# Substitutions in a minibinder against tobacco glutathione S-transferase APIC

The target is the C-terminal domain of glutathione S-transferase APIC from Nicotiana tabacum.

Target sequence: DPKKMPIMSVWMEVEGQKFEPHASKLTWELGIKPIIGMTTDDDAVKESEVQLSKVLDIYETRLAESKYLGGDSFTLVDLHHIPNIYYLMSTKVKEVFDSRPRVSAWCADILARPAWVKGLEKLQK

Starting binder sequence: MSWIERAKKKGIYEATMSMAFETYLWLAEETELFRSGNGSKEIVDRRAFQFLLFFLFLKIKQLQ

Predicted starting complex, target first:
């Protein structure tokens, strides 16, 4: 569907240029550093939370108009958010997602994908 | 036995990387893009790598 590709391309760019850098920084500082014994940079966390909040405000508006970010069905746009969101839901940043009702519901939806659940189950043997 | 434990850990990490790759492919099959064939190879390759790193760190946490 030629009309779907431009919309998906826009939201792929938003994810890659706006969401991913700030979400990945938070995942690194809050999720990964503690696992490998490194100290969290609190100033970096504070700045990345501010920027992520701005992105999620945009997502909250978009999700009022669309079931998923790229349209009515689950697409690569949504898929690319899963690792960072999964990690951040176990950190204080969870509140940044959950304070936005449509973002919160969308997070729950994409984290419940059967393929993701299956992958996590295989990891936890 | 240290060498037995090292061999076992190597096998676990390789299995974890395979599971991460499979998980990404299964998720991609759920998407319209996979059916349309319109994903950029470079973008897909970079994101698959992020999935691999993500699963690797989760496994490291589990083993600790």
């Amino acid at each position: 569907d030629p009309k779907k590709m431009p919309i998906m391309s826009v939201w792929m760019e938003v994810e890659g240029q706006k969401f991913e850098p700030h979400a990945s920084k938070l995942t690194w500082e809050l999720g990964i550093k503690p696992i490998i014994g490194m100290t969290t940079d609190d100033d970096a966390v504070k700045e990345s939370e501010v920027q992520l909040s701005k992105v999620l405000d945009i997502y909250e508006t978009r999700l009022a108009e669309s079931k998923y970010l790229g349209g009515d069905s689950f697409t690569l746009v949504d898929l690319h958010h899963i690792p960072n969101i999964y990690y951040l839901m176990s950190t204080k940043v969870k509140e940044v997602f959950d304070s936005r009702p449509r973002v919160s519901a969308w997070c729950a939806d994409i984290l419940a994908r059967p393929a993701w659940v299956k992958g996590l189950e295989k990891l936890q043997k | 036995m240290s060498w037995i434990e090292r061999a076992k850990k190597k096998g676990i990490y390789e299995a974890t990387m395979s599971m991460a790759f499979e998980t990404y492919l299964w998720l991609a099959e759920e998407t319209e893009l996979f059916r349309s064939g319109n994903g950029s190879k470079e973008i897909v390759d970079r994101r698959a790598f992020q999935f691999l790193l993500f699963f690797l760190f989760l496994k490291i946490k589990q083993l600790q």

Nothing here was measured at the bench; every structure and outcome is a computed prediction.

## Trial 1: L to E at position 33

Binder L33 sits in helix 3. The starting design has no reliable placement on the target, so its contacts are unknown. Should glutamate be adopted here, the target is predicted to be held more tightly.

E33 rests against target T75 and L76 and hydrogen bonds to the L76 backbone. A leucine side chain cannot make that bond, which probably helps fix the binder in place. The substitution is carried forward.

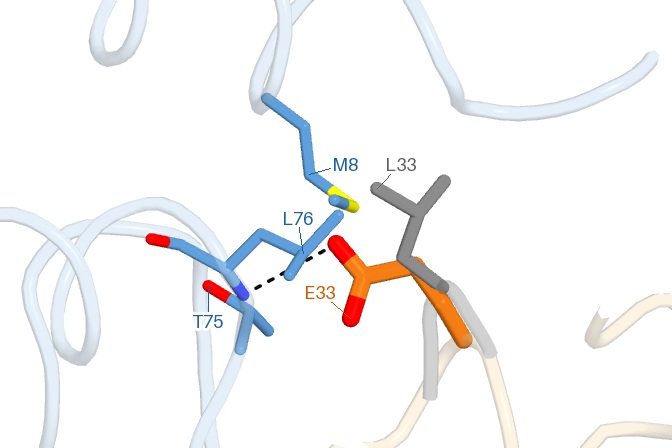
L to E at position 33, with the old side chain gray, the new one orange, and target M8, T75 and L76 blue. In every panel, a dashed line is a polar contact in that particular model; the description keeps to bonds found in a majority of the models.

## Trial 2: G to A at position 39

Binder G39 is a loop residue with no consistent target contact. Alanine likely makes this a much tighter binder than the best design so far.

A39 only grazes target L76. Elsewhere, binder R47 gains a hydrogen bond to the backbone of target H80, while binder E30 and E32 lose contacts. Alanine is less flexible than glycine, so it may steady the loop and help seat the following helix. It is kept.

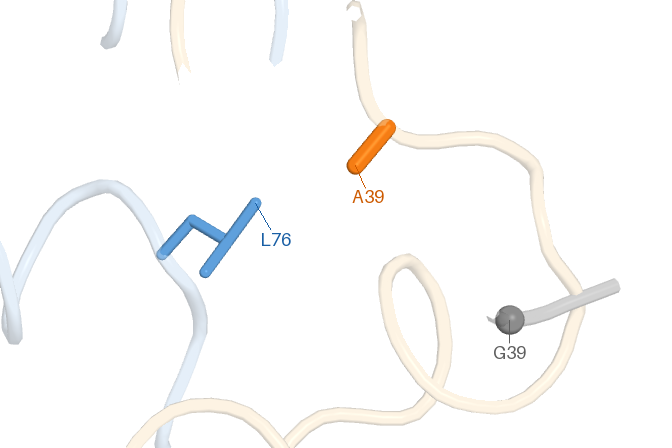
G to A at position 39 near target L76, with the old binder overlaid on the new pose.

## Trial 3: E to M at position 33 and K to L at position 61

Binder E33 contacts target M8, T75 and L76 and bonds to the L76 backbone; binder K61, in helix 4, touches target I35. In the doubly substituted variant, the predicted hold on the target is far weaker.

M33 lies against target M5 and M8 without the hydrogen bond, and binder T31 loses target L76. L61 still touches target I35. The missing bond is a plausible cause, but neither substitution is tested alone. Both are dropped.

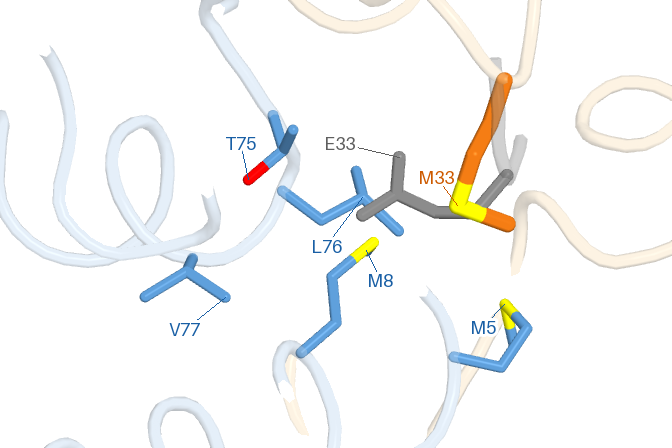
E to M at position 33, with target M5, M8, T75, L76 and V77.

## Trial 4: F to R at position 51

Binder F51, in helix 4, sits against target L79, P83 and W116. Were the binder to take on arginine here, the expected result would be a large loss of binding.

R51 forms a salt bridge with target E15, contacts E20 and bonds to the H80 backbone, while binder R47 loses its own bond to that backbone. The new polar contacts apparently cannot pay for leaving a hydrophobic patch uncovered. F51 stays.

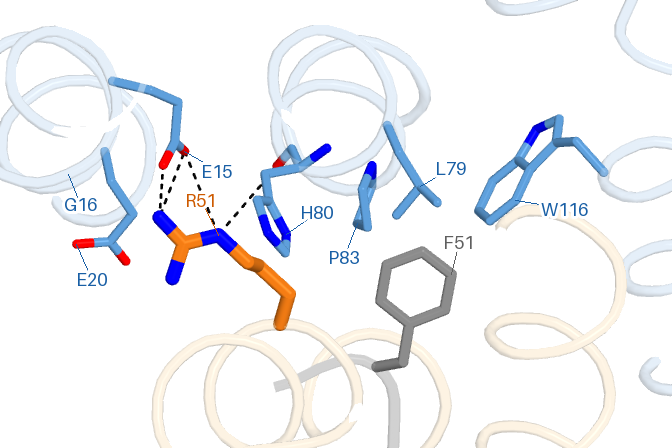
F to R at position 51, with target E15, E20, L79, H80, P83 and W116.

## Trial 5: F to I at position 51

This time isoleucine replaces the binder ring that covers target L79, P83 and W116. With this substitution, predicted affinity falls sharply.

I51 only brushes target P83, and binder R47 again loses its bond to target H80. Being hydrophobic seems insufficient: both results at position 51 suggest that the patch needs the reach and broad face of a ring. Isoleucine is rejected.

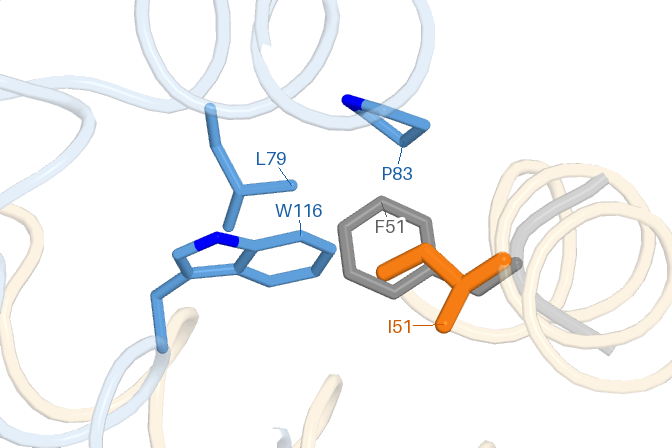
F to I at position 51, with target L79, P83 and W116.

## Trial 6: E to H at position 33

Histidine replaces the binder glutamate that touches target M8, T75 and L76 and bonds to the L76 backbone. Should it be adopted, the target is predicted to be held far more weakly.

H33 reaches only target M8, and new backbone hydrogen bonds from binder F54 and L58 to target Y87 do not compensate. Like methionine, histidine misses the L76 backbone, which suggests that a carboxylate is the better hydrogen bond acceptor here. E33 stays.

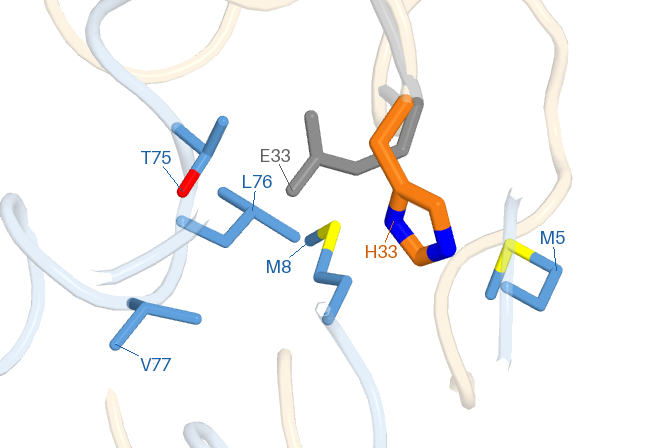
E to H at position 33, with target M5, M8, T75, L76 and V77.

## Trial 7: F to W at position 54

Binder F54, in helix 4, lies against target P83 and Y87. Tryptophan likely makes this a much looser binder than the best design so far.

W54 keeps those neighbours, adds target S24, T27, I32 and N84, and forms hydrogen bonds with N84 and Y87. These contacts do not explain the loss, although the larger ring may be crowded. The substitution is dropped.

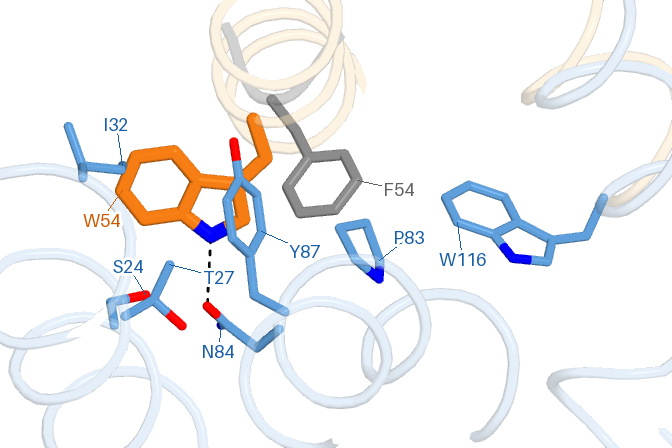
F to W at position 54, with target S24, T27, I32, P83, N84 and Y87.

## Trial 8: T to R at position 31

Binder T31, in the loop after helix 2, nestles against target F74, T75 and L76. In the arginine variant, the modelled hold on the target is far weaker.

R31 bonds to the backbone of target F74 but brings its positive charge close to target R113, and binder E30 loses its salt bridge to R113. Repulsion and the broken charge pair probably outweigh the new bond. T31 stays.

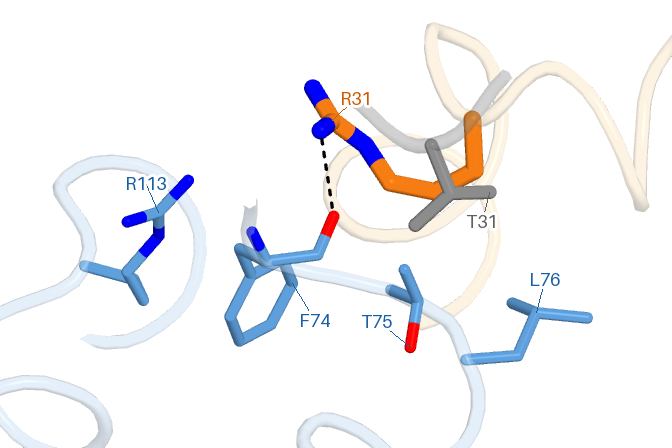
T to R at position 31, with target F74, T75, L76 and R113.

## Trial 9: T to D at position 16

Binder T16, in helix 2, makes only glancing contact with target L123. Were the binder to take on aspartate, the expected result would be essentially no change in binding.

D16 has no consistent partner, and binder Q64 loses a bond to the backbone of target I35. Position 16 seems too peripheral for this swap to matter, and it is not carried forward.

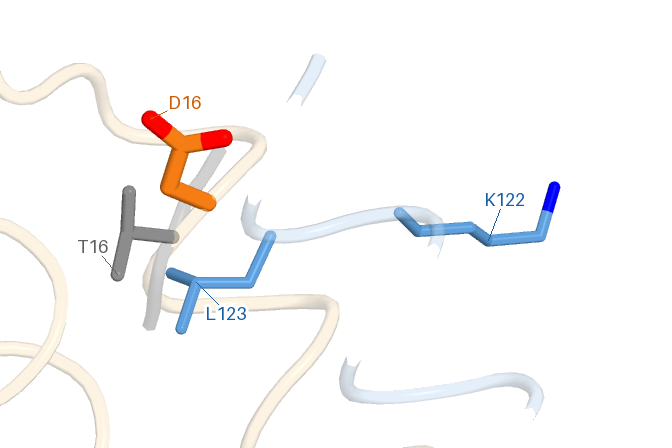
T to D at position 16, with target K122 and L123.

## Trial 10: I to K at position 43

Binder I43, early in helix 4, leans on target M12. With lysine here, computed affinity falls steeply.

K43 finds no lasting contact, and binder Y24 no longer rests against target H80. A flexible, charged side chain is probably a poor partner for methionine, and losing this nonpolar contact may loosen the surrounding interface. I43 stays.

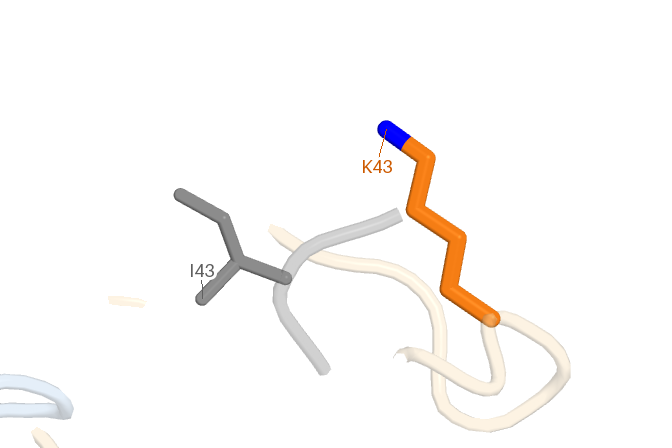
I to K at position 43, with the old binder overlaid on the new pose and no target residue near enough to draw.

## Trial 11: R to V at position 47 and Q to H at position 62

Both positions are in binder helix 4. R47 forms a salt bridge with target E15 and bonds to the H80 backbone; Q62 bonds to the backbone of target Q124. Should both substitutions be adopted, the target is predicted to be held much more weakly.

H62 preserves the glutamine's contacts. V47 still touches target H80 but makes neither polar interaction, and binder Y24 loses H80 too. That points toward position 47, though the pair cannot be separated here. Neither is kept.

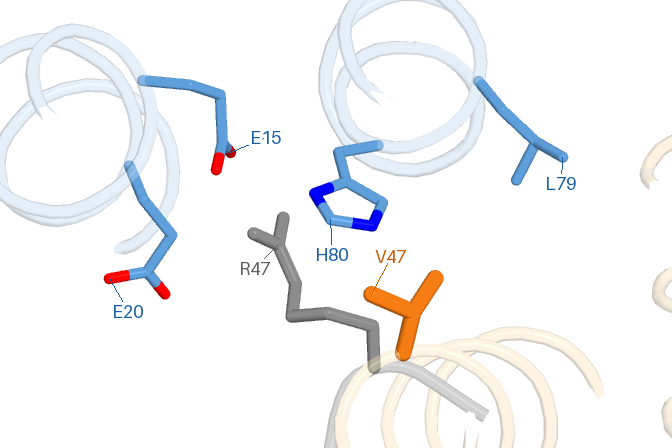
R to V at position 47, with target E15, E20, L79 and H80.

## Trial 12: F to I at position 57

Binder F57, in helix 4, touches target I32. Isoleucine likely makes the binder neither tighter nor looser than the best design so far.

I57 also touches target I32, so a smaller hydrophobic side chain appears adequate. With no gain, F57 is retained.

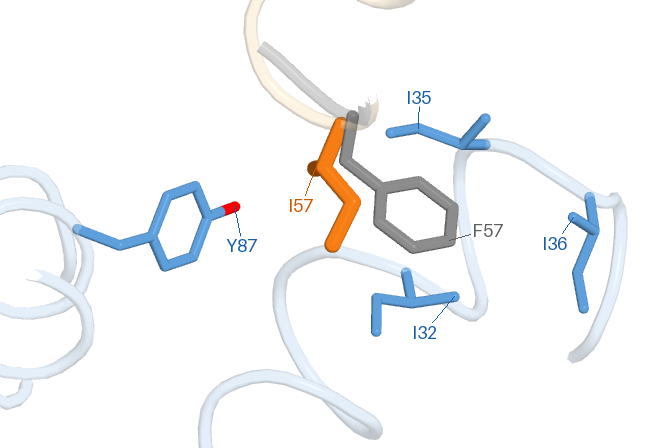
F to I at position 57, with target I32, I35, I36 and Y87.

## Trial 13: T to H at position 23 and N to I at position 38

Binder T23, in helix 2, fits against target W116 and G119, while binder loop residue N38 skims target M5. In the variant carrying both substitutions, the predicted hold on the target is far weaker.

The binder can no longer be placed reliably, so there are no new contacts to read. Histidine may be too bulky for the close approach to target G119, but the loop change could also be responsible. Both are dropped.

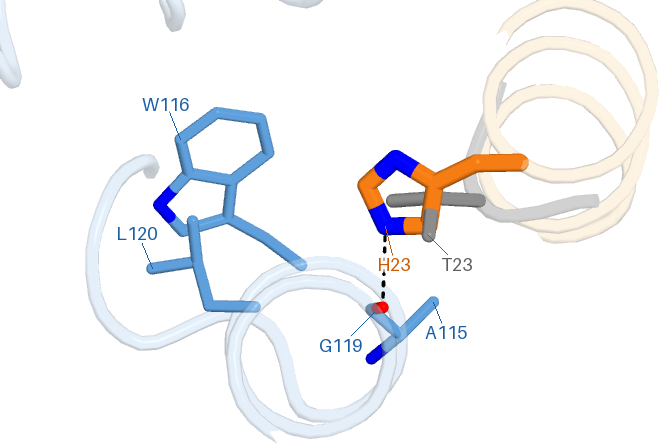
T to H at position 23, with target A115, W116, G119 and L120.

## Trial 14: M to K at position 17 and W to E at position 26

In binder helix 2, M17 has no consistent target contact and W26 lies against target K118. Were the binder to take on both substitutions, the expected result would be an improvement in binding.

E26 forms a salt bridge with target K118, while K17 stays off the interface. Pairing the target lysine with an acid is the likelier explanation, though replacing M17 may contribute. Both are carried forward.

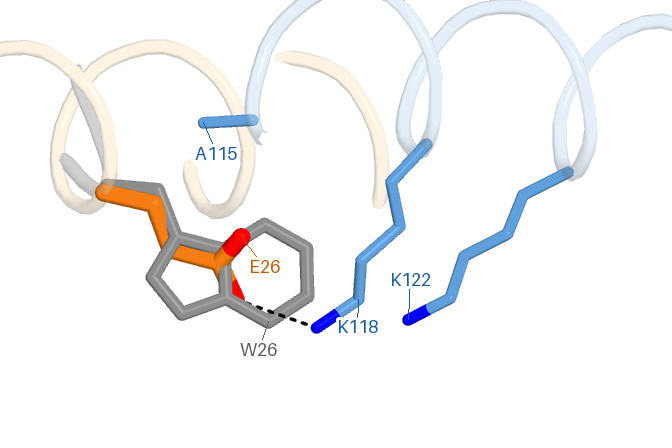
W to E at position 26, with target A115, K118 and K122.

## Trial 15: W to D at position 3 and E to Y at position 32

Binder W3, in helix 1, touches target I36; binder E32, in helix 3, has no regular partner. With these substitutions, predicted affinity stays about where it was.

Neither new residue engages the target consistently. Binder F57 loses contacts, while the backbones of binder F54 and L58 gain bonds to target Y87, so the effects may cancel. Neither substitution is kept.

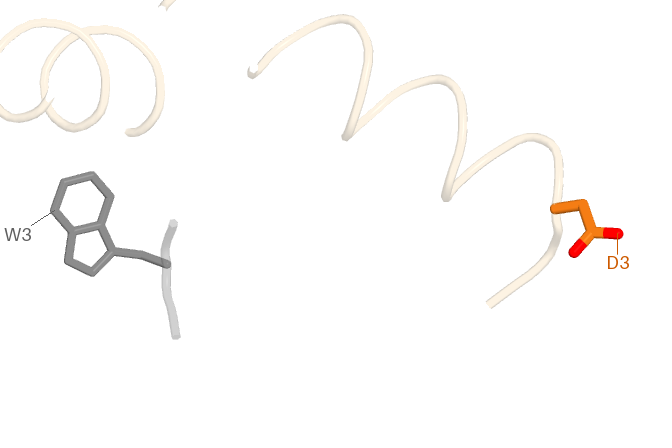
W to D at position 3, with the old binder overlaid on the new pose and no target residue near enough to draw.

## Trial 16: W to L at position 3

Leucine now replaces the binder tryptophan that touches target I36. Should it be adopted, the target is predicted to be held more tightly.

L3 meets target I32, and binder R6 now lies against target I36 and bonds to its backbone. Leucine may make room for R6 while keeping a nonpolar contact that aspartate does not offer. It is carried forward.

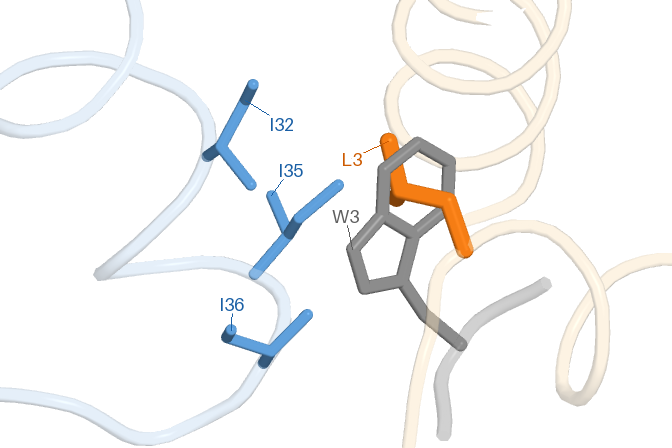
W to L at position 3, with target I32, I35 and I36.

## Trial 17: F to P at position 57

In the best design so far, binder F57 touches target T27, G31, I32, I35 and Y87. Proline likely leaves the binder neither tighter nor looser.

P57 retains only target I32, and binder R6 loses its hydrogen bond. However, binder F54 and L58 gain interactions with target Y87, and binder Q64 bonds to target I35. These may offset the lost packing and proline's usual cost in a helix. F57 stays.

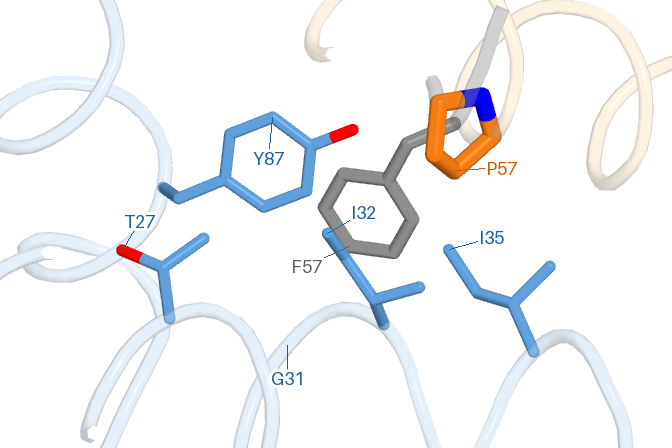
F to P at position 57, with target T27, G31, I32, I35 and Y87.

## Trial 18: M to L at position 19

Binder M19, in helix 2, rests against target K122 and L123. In the leucine variant, the modelled hold on the target is essentially unchanged.

L19 touches the same residues, suggesting that either medium-sized nonpolar side chain serves. M19 is retained.

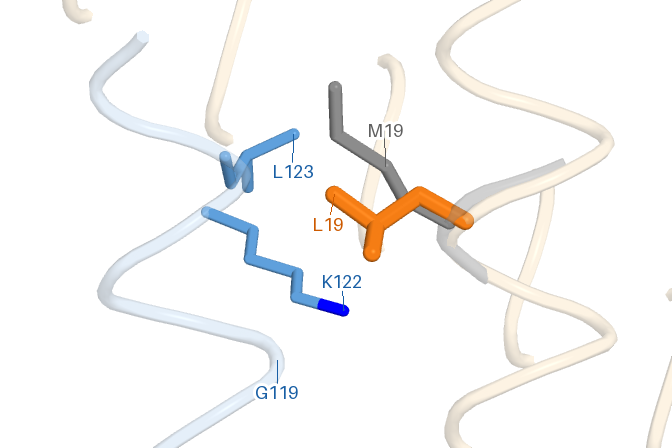
M to L at position 19, with target G119, K122 and L123.

## Trial 19: F to V at position 55

Binder F55, in helix 4, covers target W116, G119 and L123. Were the binder to take on valine, the expected result would be no real change in binding.

V55 only grazes target L123, and binder M19 takes up contact with target G119 as binder T23 loses it. Binder R6 and Q50 also lose hydrogen bonds, so the contacts do not fully explain the tolerance. Valine is not adopted.

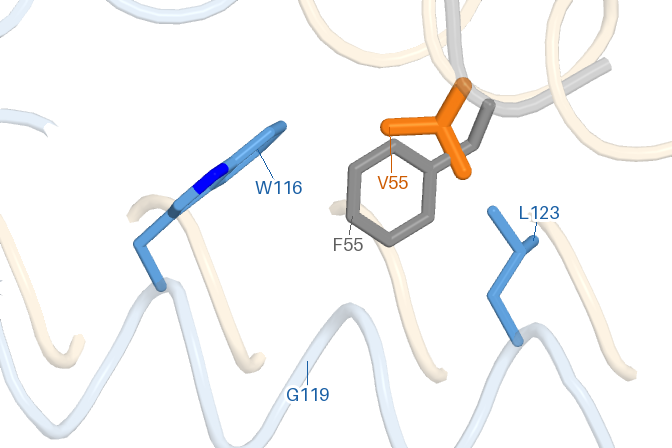
F to V at position 55, with target W116, G119 and L123.

## The best design and what this target wants

The best design comes from trial 16 and is predicted to bind far better than the start, with a confidently modelled interface. It carries W to L at position 3, M to K at position 17, W to E at position 26, L to E at position 33 and G to A at position 39.

Final binder sequence: MSLIERAKKKGIYEATKSMAFETYLELAEETEEFRSGNASKEIVDRRAFQFLLFFLFLKIKQLQ

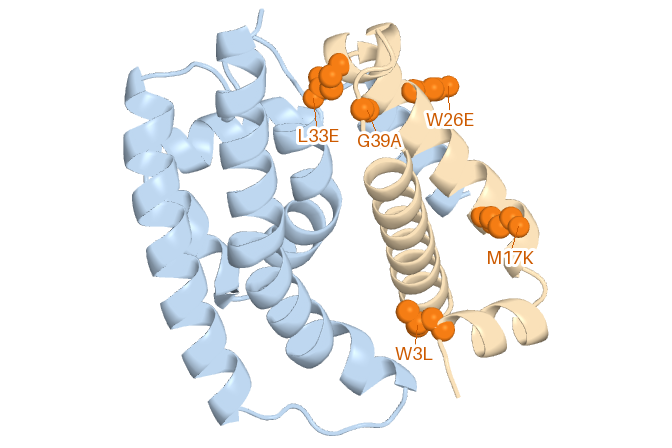
The final complex, with the target pale blue, the binder pale orange, and side chains that differ from the start as orange spheres.

The predictions favor a closely fitted hydrophobic centre: phenylalanine at binder position 51 over target L79, P83 and W116, phenylalanine rather than tryptophan at 54, and isoleucine at 43 against target M12. Binder Y24 and L27 also line this surface, though neither is varied.

Around that centre, they favor glutamate at 33 for the backbone of target L76 and a small, neutral threonine at 31, beside the salt bridge from binder E30 to target R113. On the weaker evidence of paired substitutions, they also favor arginine at 47 for target E15 and H80, glutamate at 26 for target K118, and a compact residue at 23. Alanine is preferred to glycine in the loop at 39, and leucine to tryptophan at 3. Binder positions 16, 19, 55 and 57 tolerate the substitutions tried.

The predictions argue against a positive charge at binder position 31, 43 or 51, a smaller side chain at 51, a larger one at 54, or giving up the hydrogen bond made by E33.